# An antibody on the helical face of an anti-sigma factor antagonist

The antibody covers a mostly helical surface of an anti-sigma factor antagonist from *Carbonactinospora thermoautotrophica*, where small and hydrophobic side chains lie among exposed arginines. All structures and binding effects here are a model's best guesses, not measurements.

The target: MATVRSRGRGLAVVSVHGELDLSTAPQLRLLLCETIALARRDGPPTVVVDLADVPFADISGLDAVAGVVPAVRACGGRLRVARATPQIRRLLDLVPMPALLPLYDEVEQALEVV

The starting antibody Fv: VH: QVQLVQSGAEVKKPGSSVKVSCKASGYTNPFGVMHWVRQAPGQGLEWMGWILTELGITQYNEKFKGRVTITADKSTSTAYMELSSLRSEDTAVYYCARVDWLFQYWGQGTTVTVSS VL: DIQMTQSPSSLSASVGDRVTITCKASQNIEGYLAWYQQKPGKAPKSLISSANYLESGVPSRFSGSGSGTDFTLTISSLQPEDFATYFCQQYNRGTLTFGQGTKVEIK

In silico complex, binder last:
Amino acid sequence: MATVRSRGRGLAVVSVHGELDLSTAPQLRLLLCETIALARRDGPPTVVVDLADVPFADISGLDAVAGVVPAVRACGGRLRVARATPQIRRLLDLVPMPALLPLYDEVEQALEVV
Amino acid sequence: QVQLVQSGAEVKKPGSSVKVSCKASGYTNPFGVMHWVRQAPGQGLEWMGWILTELGITQYNEKFKGRVTITADKSTSTAYMELSSLRSEDTAVYYCARVDWLFQYWGQGTTVTVSS
Amino acid sequence: DIQMTQSPSSLSASVGDRVTITCKASQNIEGYLAWYQQKPGKAPKSLISSANYLESGVPSRFSGSGSGTDFTLTISSLQPEDFATYFCQQYNRGTLTFGQGTKVEIK
């Protein structure tokens, strides 16, 4: 399950709760795409996915997050990840995802636009 | 495995329109960006536009603004590109392409010939 | 728009040669760069994504490097089947843009 908070000017935070796997991925993907579409109305979207409350993810679950990167990039924006657990960080090391999916220790760091 | 299959070759007269289809299969992520790209004989690749298929959001290359329309039919997993007011310089191979986070997938191409 | 400039526009090389093709972006595209191979009459074939990620089924003689604005495709030992045109393509933001292509001819 996830909650969305808009921060204005194309900024949004999506806080994910619970396990991120094949069974939960479709709903998260839809929510992320809807968040991108709404944020785009206010400028190039910056969407931060907060994973602090995700104790476990598998590759299918991470694909839900990474899979929207092309959409956010087409809209001129960025997708960022905050507070990924050690288990999730290790999964990300197995693919070339860090170049496409920047990781941050804190949500506020991920919200800073560079 | 993602596969993109395009409609067949077309021969068109100047001033007419062409509509090329691109049927997708094997999606693991239903929310994707489908691009349309063309290549004139002996030339490089030229981006025409994209559609976010589930939401219908589009963006077009300004070169084609007013002549290109990109649509999608989610029930058949098919994207379409329509180019109107055809000219001889629109003779090209037209490709659909889907961008994934690891891979980019291309259709086989559709040759459109515009001749009087 | 982000302009992509390839060098060289063409080259001739022998089987076994090391071939290097460069691609320069007009602005920072981080690592959102792909390399394609295209043979006459065929659709482009993806070789490398994310600047350095070798696509499945692509021979290990192909490699990519670079970030920011400067990128390189390397063929460590050219084979007869590598005769083709090679394109770089950015997908960082907004539109897709392509390099003009590099034609590799085998002597």
């Amino acid at each position: 399950m996830a909650t969305v908070r808009s921060r204005g000017r194309g900024l949004a935070v999506v806080s994910v709760h619970g396990e991120l796997d094949l069974s939960t991925a479709p709903q998260l993907r839809l929510l992320l795409c809807e968040t991108i579409a709404l944020a785009r109305r206010d400028g190039p979207p910056t969407v931060v996915v907060d994973l602090a409350d995700v104790p476990f993810a598998d590759i299918s679950g991470l694909d839900a997050v990474a899979g929207v990167v092309p959409a956010v990039r087409a809209c001129g924006g960025r997708l960022r990840v905050a507070r990924a657990t050690p288990q999730i960080r290790r999964l990300l090391d197995l693919v070339p995802m860090p170049a496409l999916l920047p990781l941050y220790d804190e949500v506020e760091q991920a919200l800073e636009v560079v | 495995q993602v596969q993109l299959v395009q409609s067949g070759a077309e021969v068109k007269k100047p001033g007419s329109s062409v509509k090329v289809s691109c049927k997708a299969s094997g999606y693991t992520n239903p929310f994707g960006v489908m691009h349309w790209v063309r290549q004139a004989p002996g030339q490089g690749l030229e981006w025409m536009g994209w559609i976010l298929t589930e939401l219908g959001i589009t963006q077009y290359n300004e070169k084609f603004k007013g002549r290109v329309t990109i649509t999608a039919d989610k029930s058949t997993s098919t994207a379409y590109m329509e180019l109107s007011s055809l000219r001889s310089e629109d003779t090209a191979v037209y490709y659909c392409a889907r961008v994934d986070w690891l891979f980019q997938y291309w259709g086989q191409g559709t040759t459109v010939t515009v001749s009087s | 728009d982000i302009q992509m400039t390839q060098s060289p526009s063409s080259l001739s090389a022998s089987v076994g040669d090391r071939v290097t093709i460069t691609c320069k972006a007009s602005q920072n595209i981080e690592g959102y760069l792909a390399w394609y191979q295209q043979k006459p009459g065929k659709a482009p074939k993806s070789l490398i994504s994310s600047a350095n990620y070798l696509e499945s089924g692509v021979p290990s003689r192909f490699s990519g490097s670079g970030s920011g604005t400067d990128f390189t495709l390397t063929i460590s030992s050219l084979q007869p089947e590598d005769f083709a045109t090679y394109f770089c393509q950015q997908y960082n933001r907004g539109t897709l843009t392509f390099g003009q292509g590099t034609k590799v001819e085998i002597k």

Numbering runs sequentially along each chain. Antibody residues are marked heavy or light, and the rest belong to the target. Each mutant is built on, and compared with, the best design so far, called the template.

## The helices and Arg73

Heavy Phe31, in CDR-H1, rests against Arg29, Leu30 and Cys33. Is binding preserved, improved or reduced by heavy Phe31Gly? It is predicted to be preserved, and the template stays. Glycine only grazes the target, but new contacts from heavy Glu54 to Leu30 and heavy Leu55 to Glu34 may compensate.

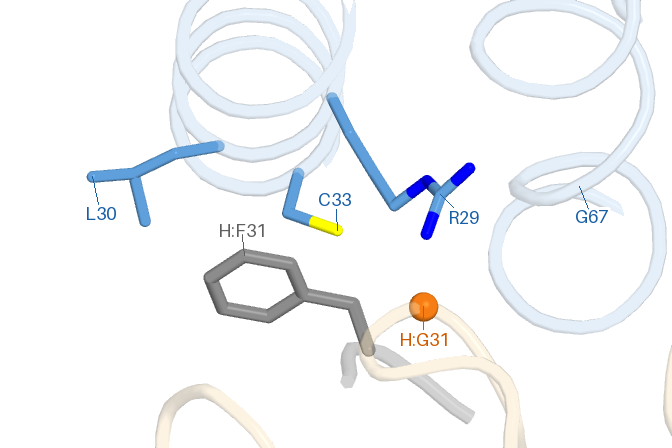
Heavy Phe31Gly near Arg29, Leu30 and Cys33, with the old side chain gray, the new one orange and target residues blue. Here and below, any dashes link polar atoms that lie close in one sampled model; the description keeps to bonds found in a majority of the models.

Heavy Leu52, in CDR-H2, lies on Ala71. Is it true that heavy Leu52Ile binds more poorly? No, predicted binding is stronger, and this becomes the template. Isoleucine also meets Ala71, while heavy Leu102 loses Pro96. The contacts don't explain the gain, though earlier branching may fit this spot better.

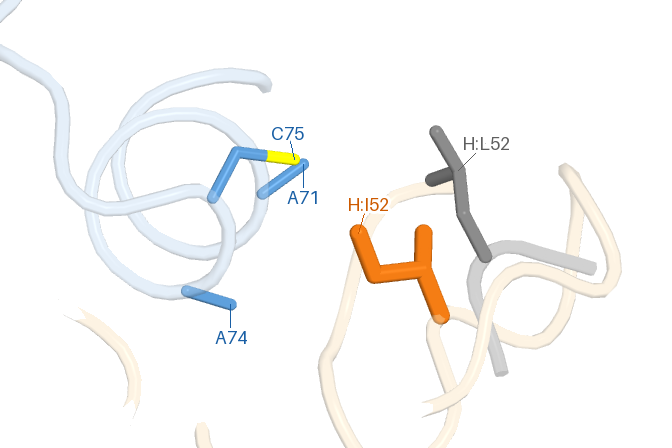
Heavy Leu52Ile beside Ala71, Ala74 and Cys75.

Light Tyr91, in CDR-L3, leans on Arg73. Does light Tyr91Gly make the antibody less sticky? No, it is modelled as stickier, and the replacement is kept. Glycine hardly reaches Arg73, but heavy Gln59 gains a hydrogen bond to Arg40 and heavy Leu102 meets Met97. Removing the ring may let the antibody settle differently.

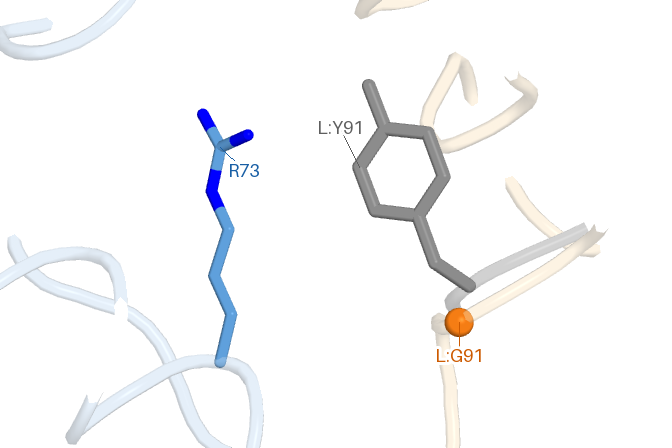
Light Tyr91Gly beside Arg73.

Heavy Phe31 now covers Arg29 and Cys33. How does heavy Phe31Gly compare on this template? It is predicted to bind more weakly and is dropped. Heavy Trp101 gains a hydrogen bond to the Asp63 backbone, but both it and heavy Leu102 lose Met97. Glycine again offers little packing, so its cost seems to depend on the surrounding residues.

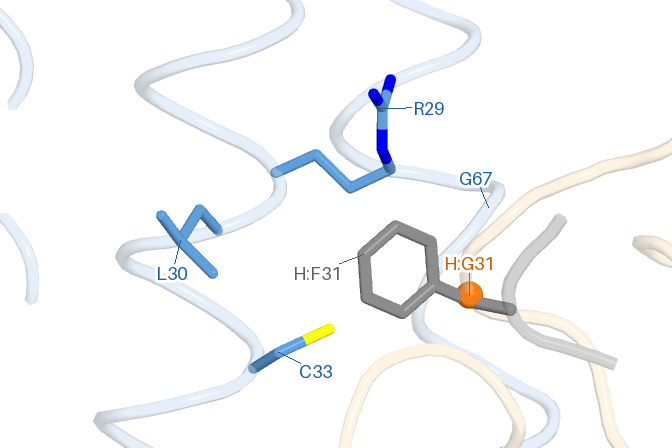
Heavy Phe31Gly near Arg29, Leu30, Cys33 and Gly67.

Light Ala51, in CDR-L2, has no lasting target contact. What does light Ala51Lys do to binding? Predicted binding is preserved, and alanine stays. Heavy Ile57 picks up Arg40, but the lysine finds no steady partner, which probably explains why its charge matters little.

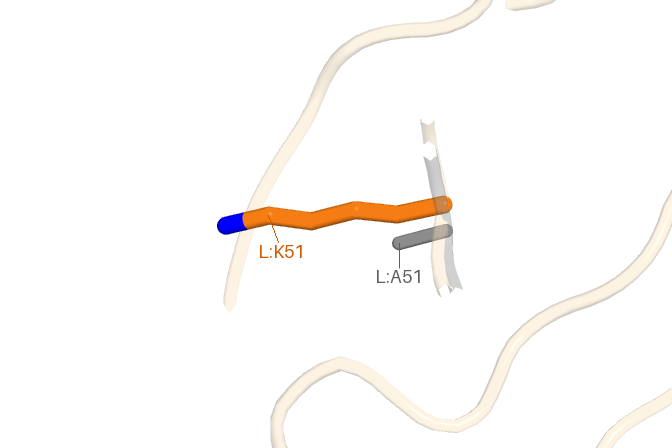
Light Ala51Lys, with no target residue close enough to draw.

## The patches around Arg29, Asp63 and Gly76

Heavy Phe31 covers Arg29 and Cys33, light Ser50 hydrogen-bonds to Arg73, and light Arg93 and Gly94 skim the region around Gly76. Does heavy Phe31Ala + light Ser50Trp + Arg93Gln + Gly94Tyr bind more poorly? Yes, by prediction, so the template stands.

Alanine meets Arg29 and Val68, tryptophan lies on Ala99, glutamine bonds to the Gly76 backbone, and tyrosine covers Cys75 and Gly76. Losing the serine's bond to Arg73 and that of heavy Gln59 to Arg40 may outweigh this, but no single replacement can be blamed.

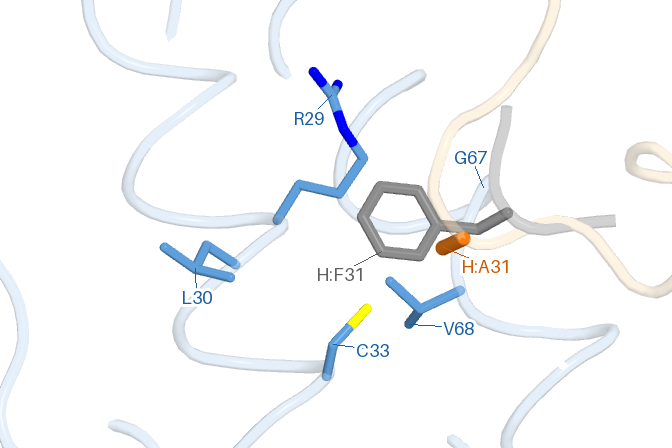
Heavy Phe31Ala near Arg29, Cys33 and Val68.

With heavy Phe31 and light Ser50 as before, heavy Val99 sits on Pro70 and light Gly91 brushes Arg73. Is heavy Phe31Gly + Val99Thr + light Ser50Asp + Gly91Ser less sticky? No, it is computed to be stickier, and all four carry forward.

Glycine makes a backbone hydrogen bond with Ala71, threonine keeps Pro70, and serine has no steady contact. Aspartate forms a salt bridge with Arg73. That charge pairing is a plausible contributor, though this mutant cannot isolate it.

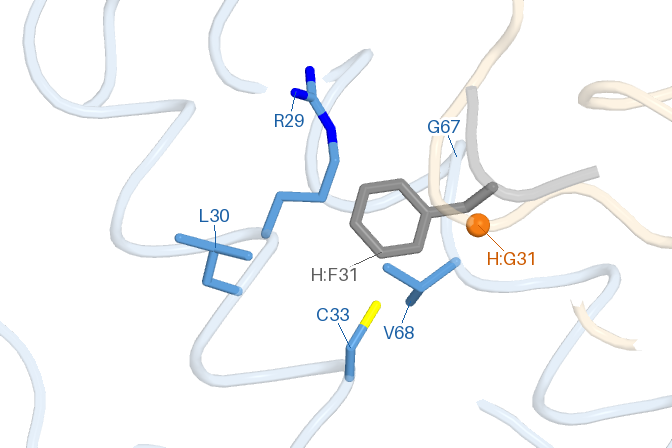
Heavy Phe31Gly near Arg29, Cys33, Gly67 and Val68.

Heavy Asn29 hydrogen-bonds to the Gly67 backbone, and heavy Leu102 nestles against Met97 and Leu100. How does heavy Asn29Arg + Leu102Arg compare? Its predicted binding is weaker, and it is set aside. The first arginine trades the hydrogen bond for a salt bridge with Asp63, while the second keeps only Leu100. Placing a charge on a hydrophobic patch may cost more than the bridge returns.

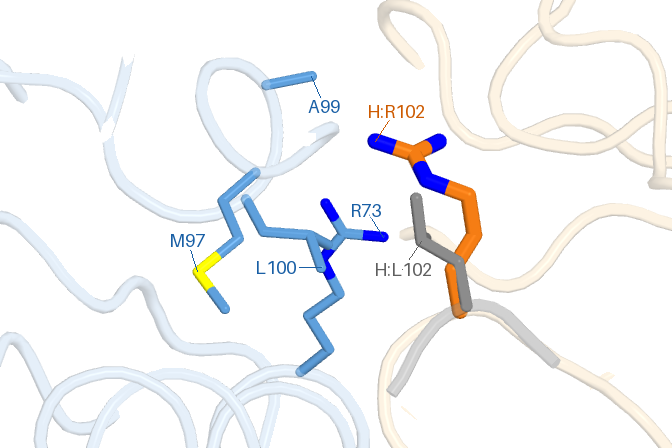
Heavy Leu102Arg near Arg73, Met97, Ala99 and Leu100.

Heavy Trp101, in CDR-H3, bonds to the Asp63 backbone and covers Ala66, Gly67, Met97 and Leu100. Light Arg93 bonds to the Gly76 backbone, close to the like-charged Arg78. Does heavy Trp101Tyr + light Arg93Tyr change binding? Predicted binding is preserved, and the template stays.

The heavy tyrosine bonds to Asp63 and keeps most of the packing, while the light one scarcely reaches Gly76. Relief from repulsion may offset the lost contacts.

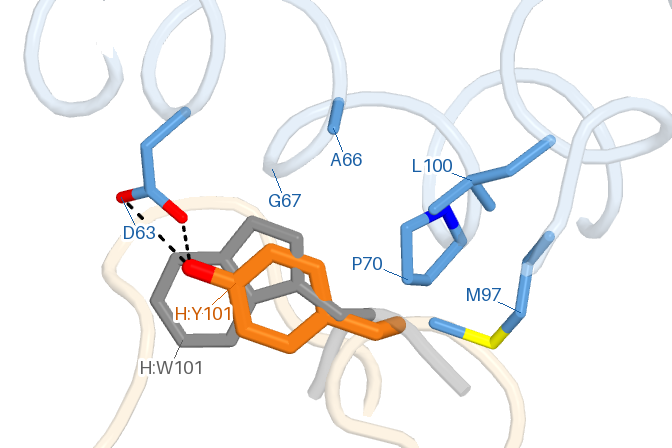
Heavy Trp101Tyr near Asp63, Ala66, Gly67, Met97 and Leu100.

## Around Arg73 and Arg78

Light Tyr32, in CDR-L1, lies against Arg73 and Arg78 and hydrogen-bonds to the latter. Heavy Asn29 bonds to Gly67, heavy Pro30 touches Arg29, and heavy Leu55 meets Cys33 and Ala37. Is it true that heavy Asn29Gln + Pro30Gly + Leu55Phe + light Tyr32Arg binds more poorly? Yes, predicted binding is far weaker, and the mutant is discarded.

Glutamine loses the Gly67 bond, glycine's backbone bonds to Arg29, and phenylalanine covers Leu30 and Cys33. The new arginine reaches Gly77 but sits near Arg73 and Arg78. Repulsion is a likely factor, though the other replacements may share the blame.

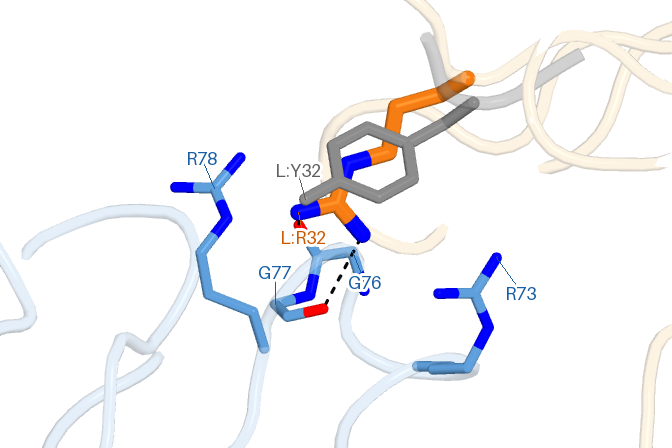
Light Tyr32Arg near Arg73, Gly77 and Arg78, with the old antibody laid onto the new pose.

Light Tyr32 gives those arginines both a ring and a hydroxyl. Is light Tyr32Ser alone less sticky? Yes, much less in the model, so tyrosine stays. Serine still hydrogen-bonds to Arg78 but loses the packing. This suggests the ring matters, as aromatic faces often pair well with arginine's flat, charged tip.

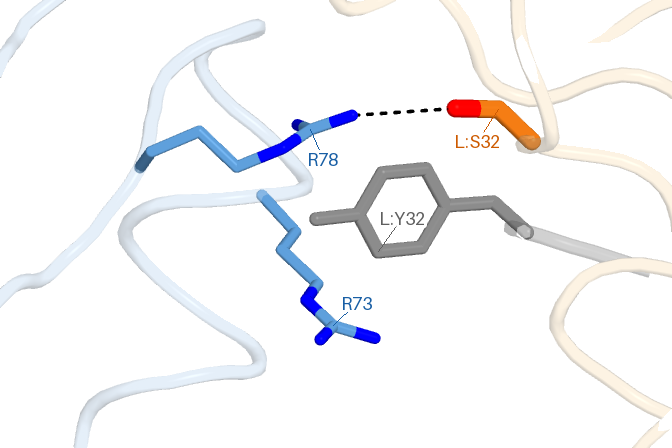
Light Tyr32Ser beside Arg73 and Arg78.

Heavy Gly31 bonds to the Ala71 backbone, and light Asp50 pairs with Arg73. How does heavy Gly31Ala + light Asp50Ser compare? It is expected to bind more weakly and is not kept. Alanine touches Arg29 and Val68, and serine only brushes Arg73 and Ala99. The backbone bond and salt bridge both vanish, and either loss could be responsible.

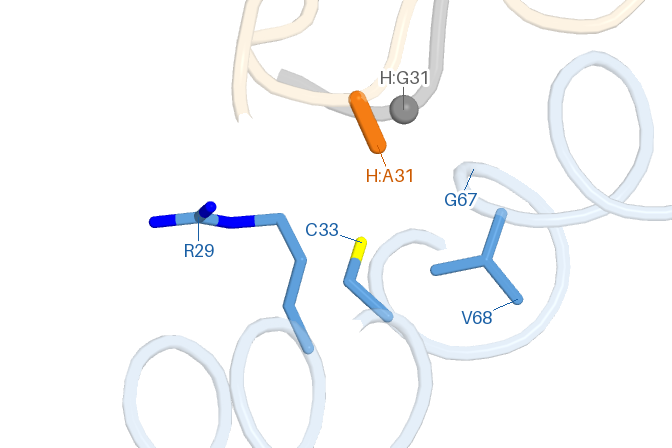
Heavy Gly31Ala near Arg29, Cys33, Gly67 and Val68.

Light Tyr32 still lies against both arginines. Is binding preserved, improved or reduced by light Tyr32Gly? Predicted binding is greatly reduced, and the template stands. Glycine makes no steady contact, heavy Gly31 loses its Ala71 bond, and heavy Ile57 leaves Arg40. The ring may help steady the whole pose.

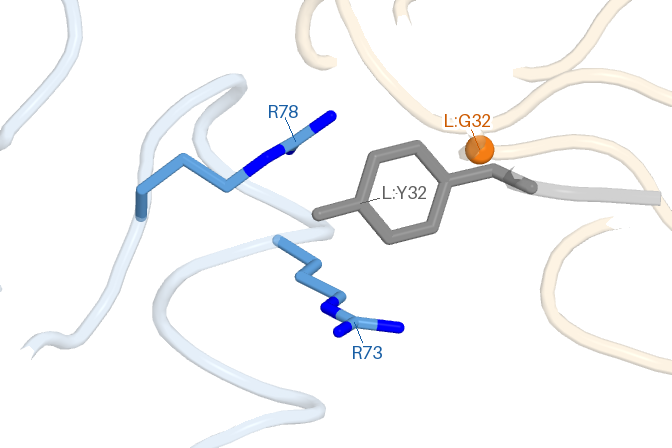
Light Tyr32Gly beside Arg73 and Arg78.

Light Gly94 skims Arg73, Ala74 and Gly76. Does light Gly94Leu bind more poorly? Yes, predicted binding falls, so glycine stays. Leucine adds contact with Cys75, which leaves the decline unexplained. This loop may need glycine's flexibility or small size, consistent with the earlier mutant carrying tyrosine here.

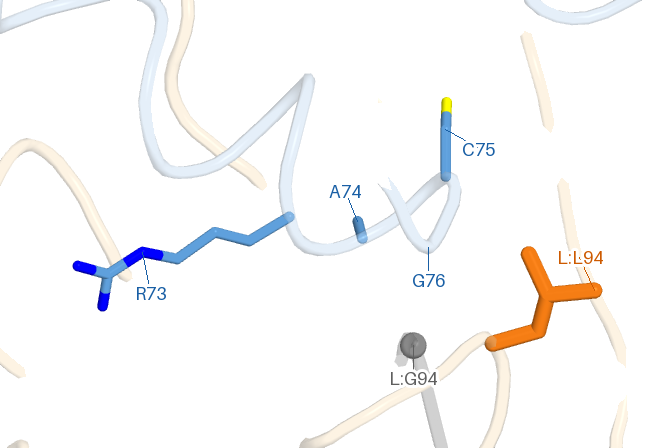
Light Gly94Leu near Arg73, Ala74, Cys75 and Gly76.

## The heavy chain near Cys33 and Gly67

Heavy Gly31 has its bond to Ala71, while heavy Trp101 bonds to Asp63 and covers Ala66, Gly67, Met97 and Leu100. Is heavy Gly31Ile + Trp101Phe less sticky? No, it is predicted to be stickier and becomes the template.

Isoleucine rests on Arg29 and Cys33, phenylalanine covers Asp63, Ala66, Gly67 and Leu100, and light Tyr53 gains Ala99. Both hydrogen bonds disappear, so better hydrophobic fit may be the reason, with credit belonging to the pair.

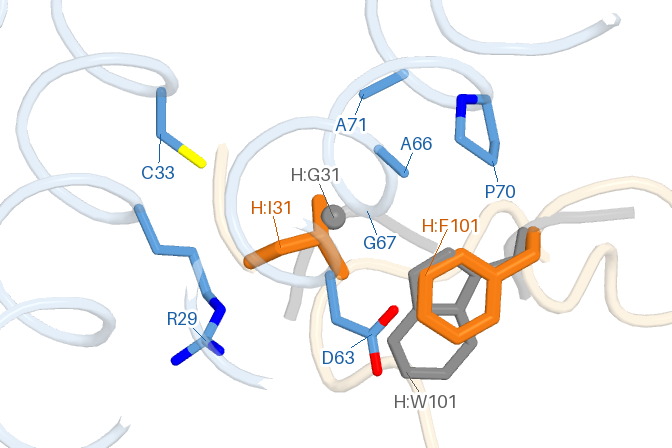
Heavy Gly31Ile + Trp101Phe near Arg29, Cys33, Asp63, Ala66 and Gly67.

Heavy Leu55 touches Cys33. How does heavy Leu55Ile compare? It is predicted to bind about equally, and leucine stays. Isoleucine also reaches Ile36 and Ala37, light Tyr53 meets Met97, and light Gly94 bonds to the Arg73 backbone. These extra contacts bring no clear gain, and either side chain seems to suit the site.

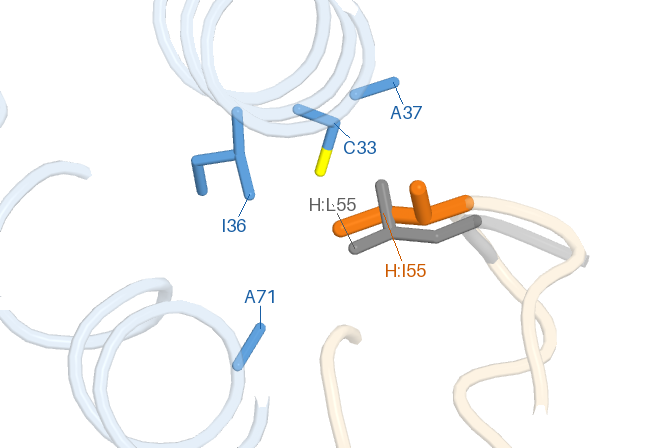
Heavy Leu55Ile near Cys33, Ile36 and Ala37.

## The whole interface

The best design carries heavy Phe31Ile + Leu52Ile + Val99Thr + Trp101Phe and light Ser50Asp + Tyr91Ser. It is predicted to bind far better than the start, with a confidently modelled interface.

Its sequence: VH: QVQLVQSGAEVKKPGSSVKVSCKASGYTNPIGVMHWVRQAPGQGLEWMGWIITELGITQYNEKFKGRVTITADKSTSTAYMELSSLRSEDTAVYYCARTDFLFQYWGQGTTVTVSS VL: DIQMTQSPSSLSASVGDRVTITCKASQNIEGYLAWYQQKPGKAPKSLISDANYLESGVPSRFSGSGSGTDFTLTISSLQPEDFATYFCQQSNRGTLTFGQGTKVEIK

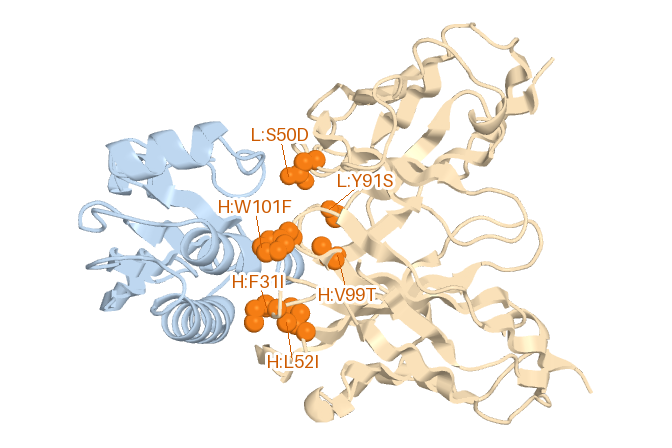
The final complex, with the target pale blue, the antibody pale orange and side chains that differ from the start as orange spheres.

Around Arg73 and Arg78, the predictions most clearly favor tyrosine at light 32. They also favor designs with acidic partners nearby, light Asp50 for Arg73 and the untested light Glu30 for Arg78, and small residues at light 91 and 94.

On the helices, they favor hydrophobic cover: isoleucine at heavy 52 over Ala71, leucine or isoleucine at heavy 55 by Cys33, and an aromatic ring at heavy 101 over Ala66 and Gly67. Heavy 31 depends on context, with isoleucine doing well alongside heavy Phe101.

The predictions argue against removing the ring at light 32, adding bulk at light 94, or putting arginines at heavy 29 and 102 together. Here, how a side chain fits appears to matter more than how many neighbors it touches.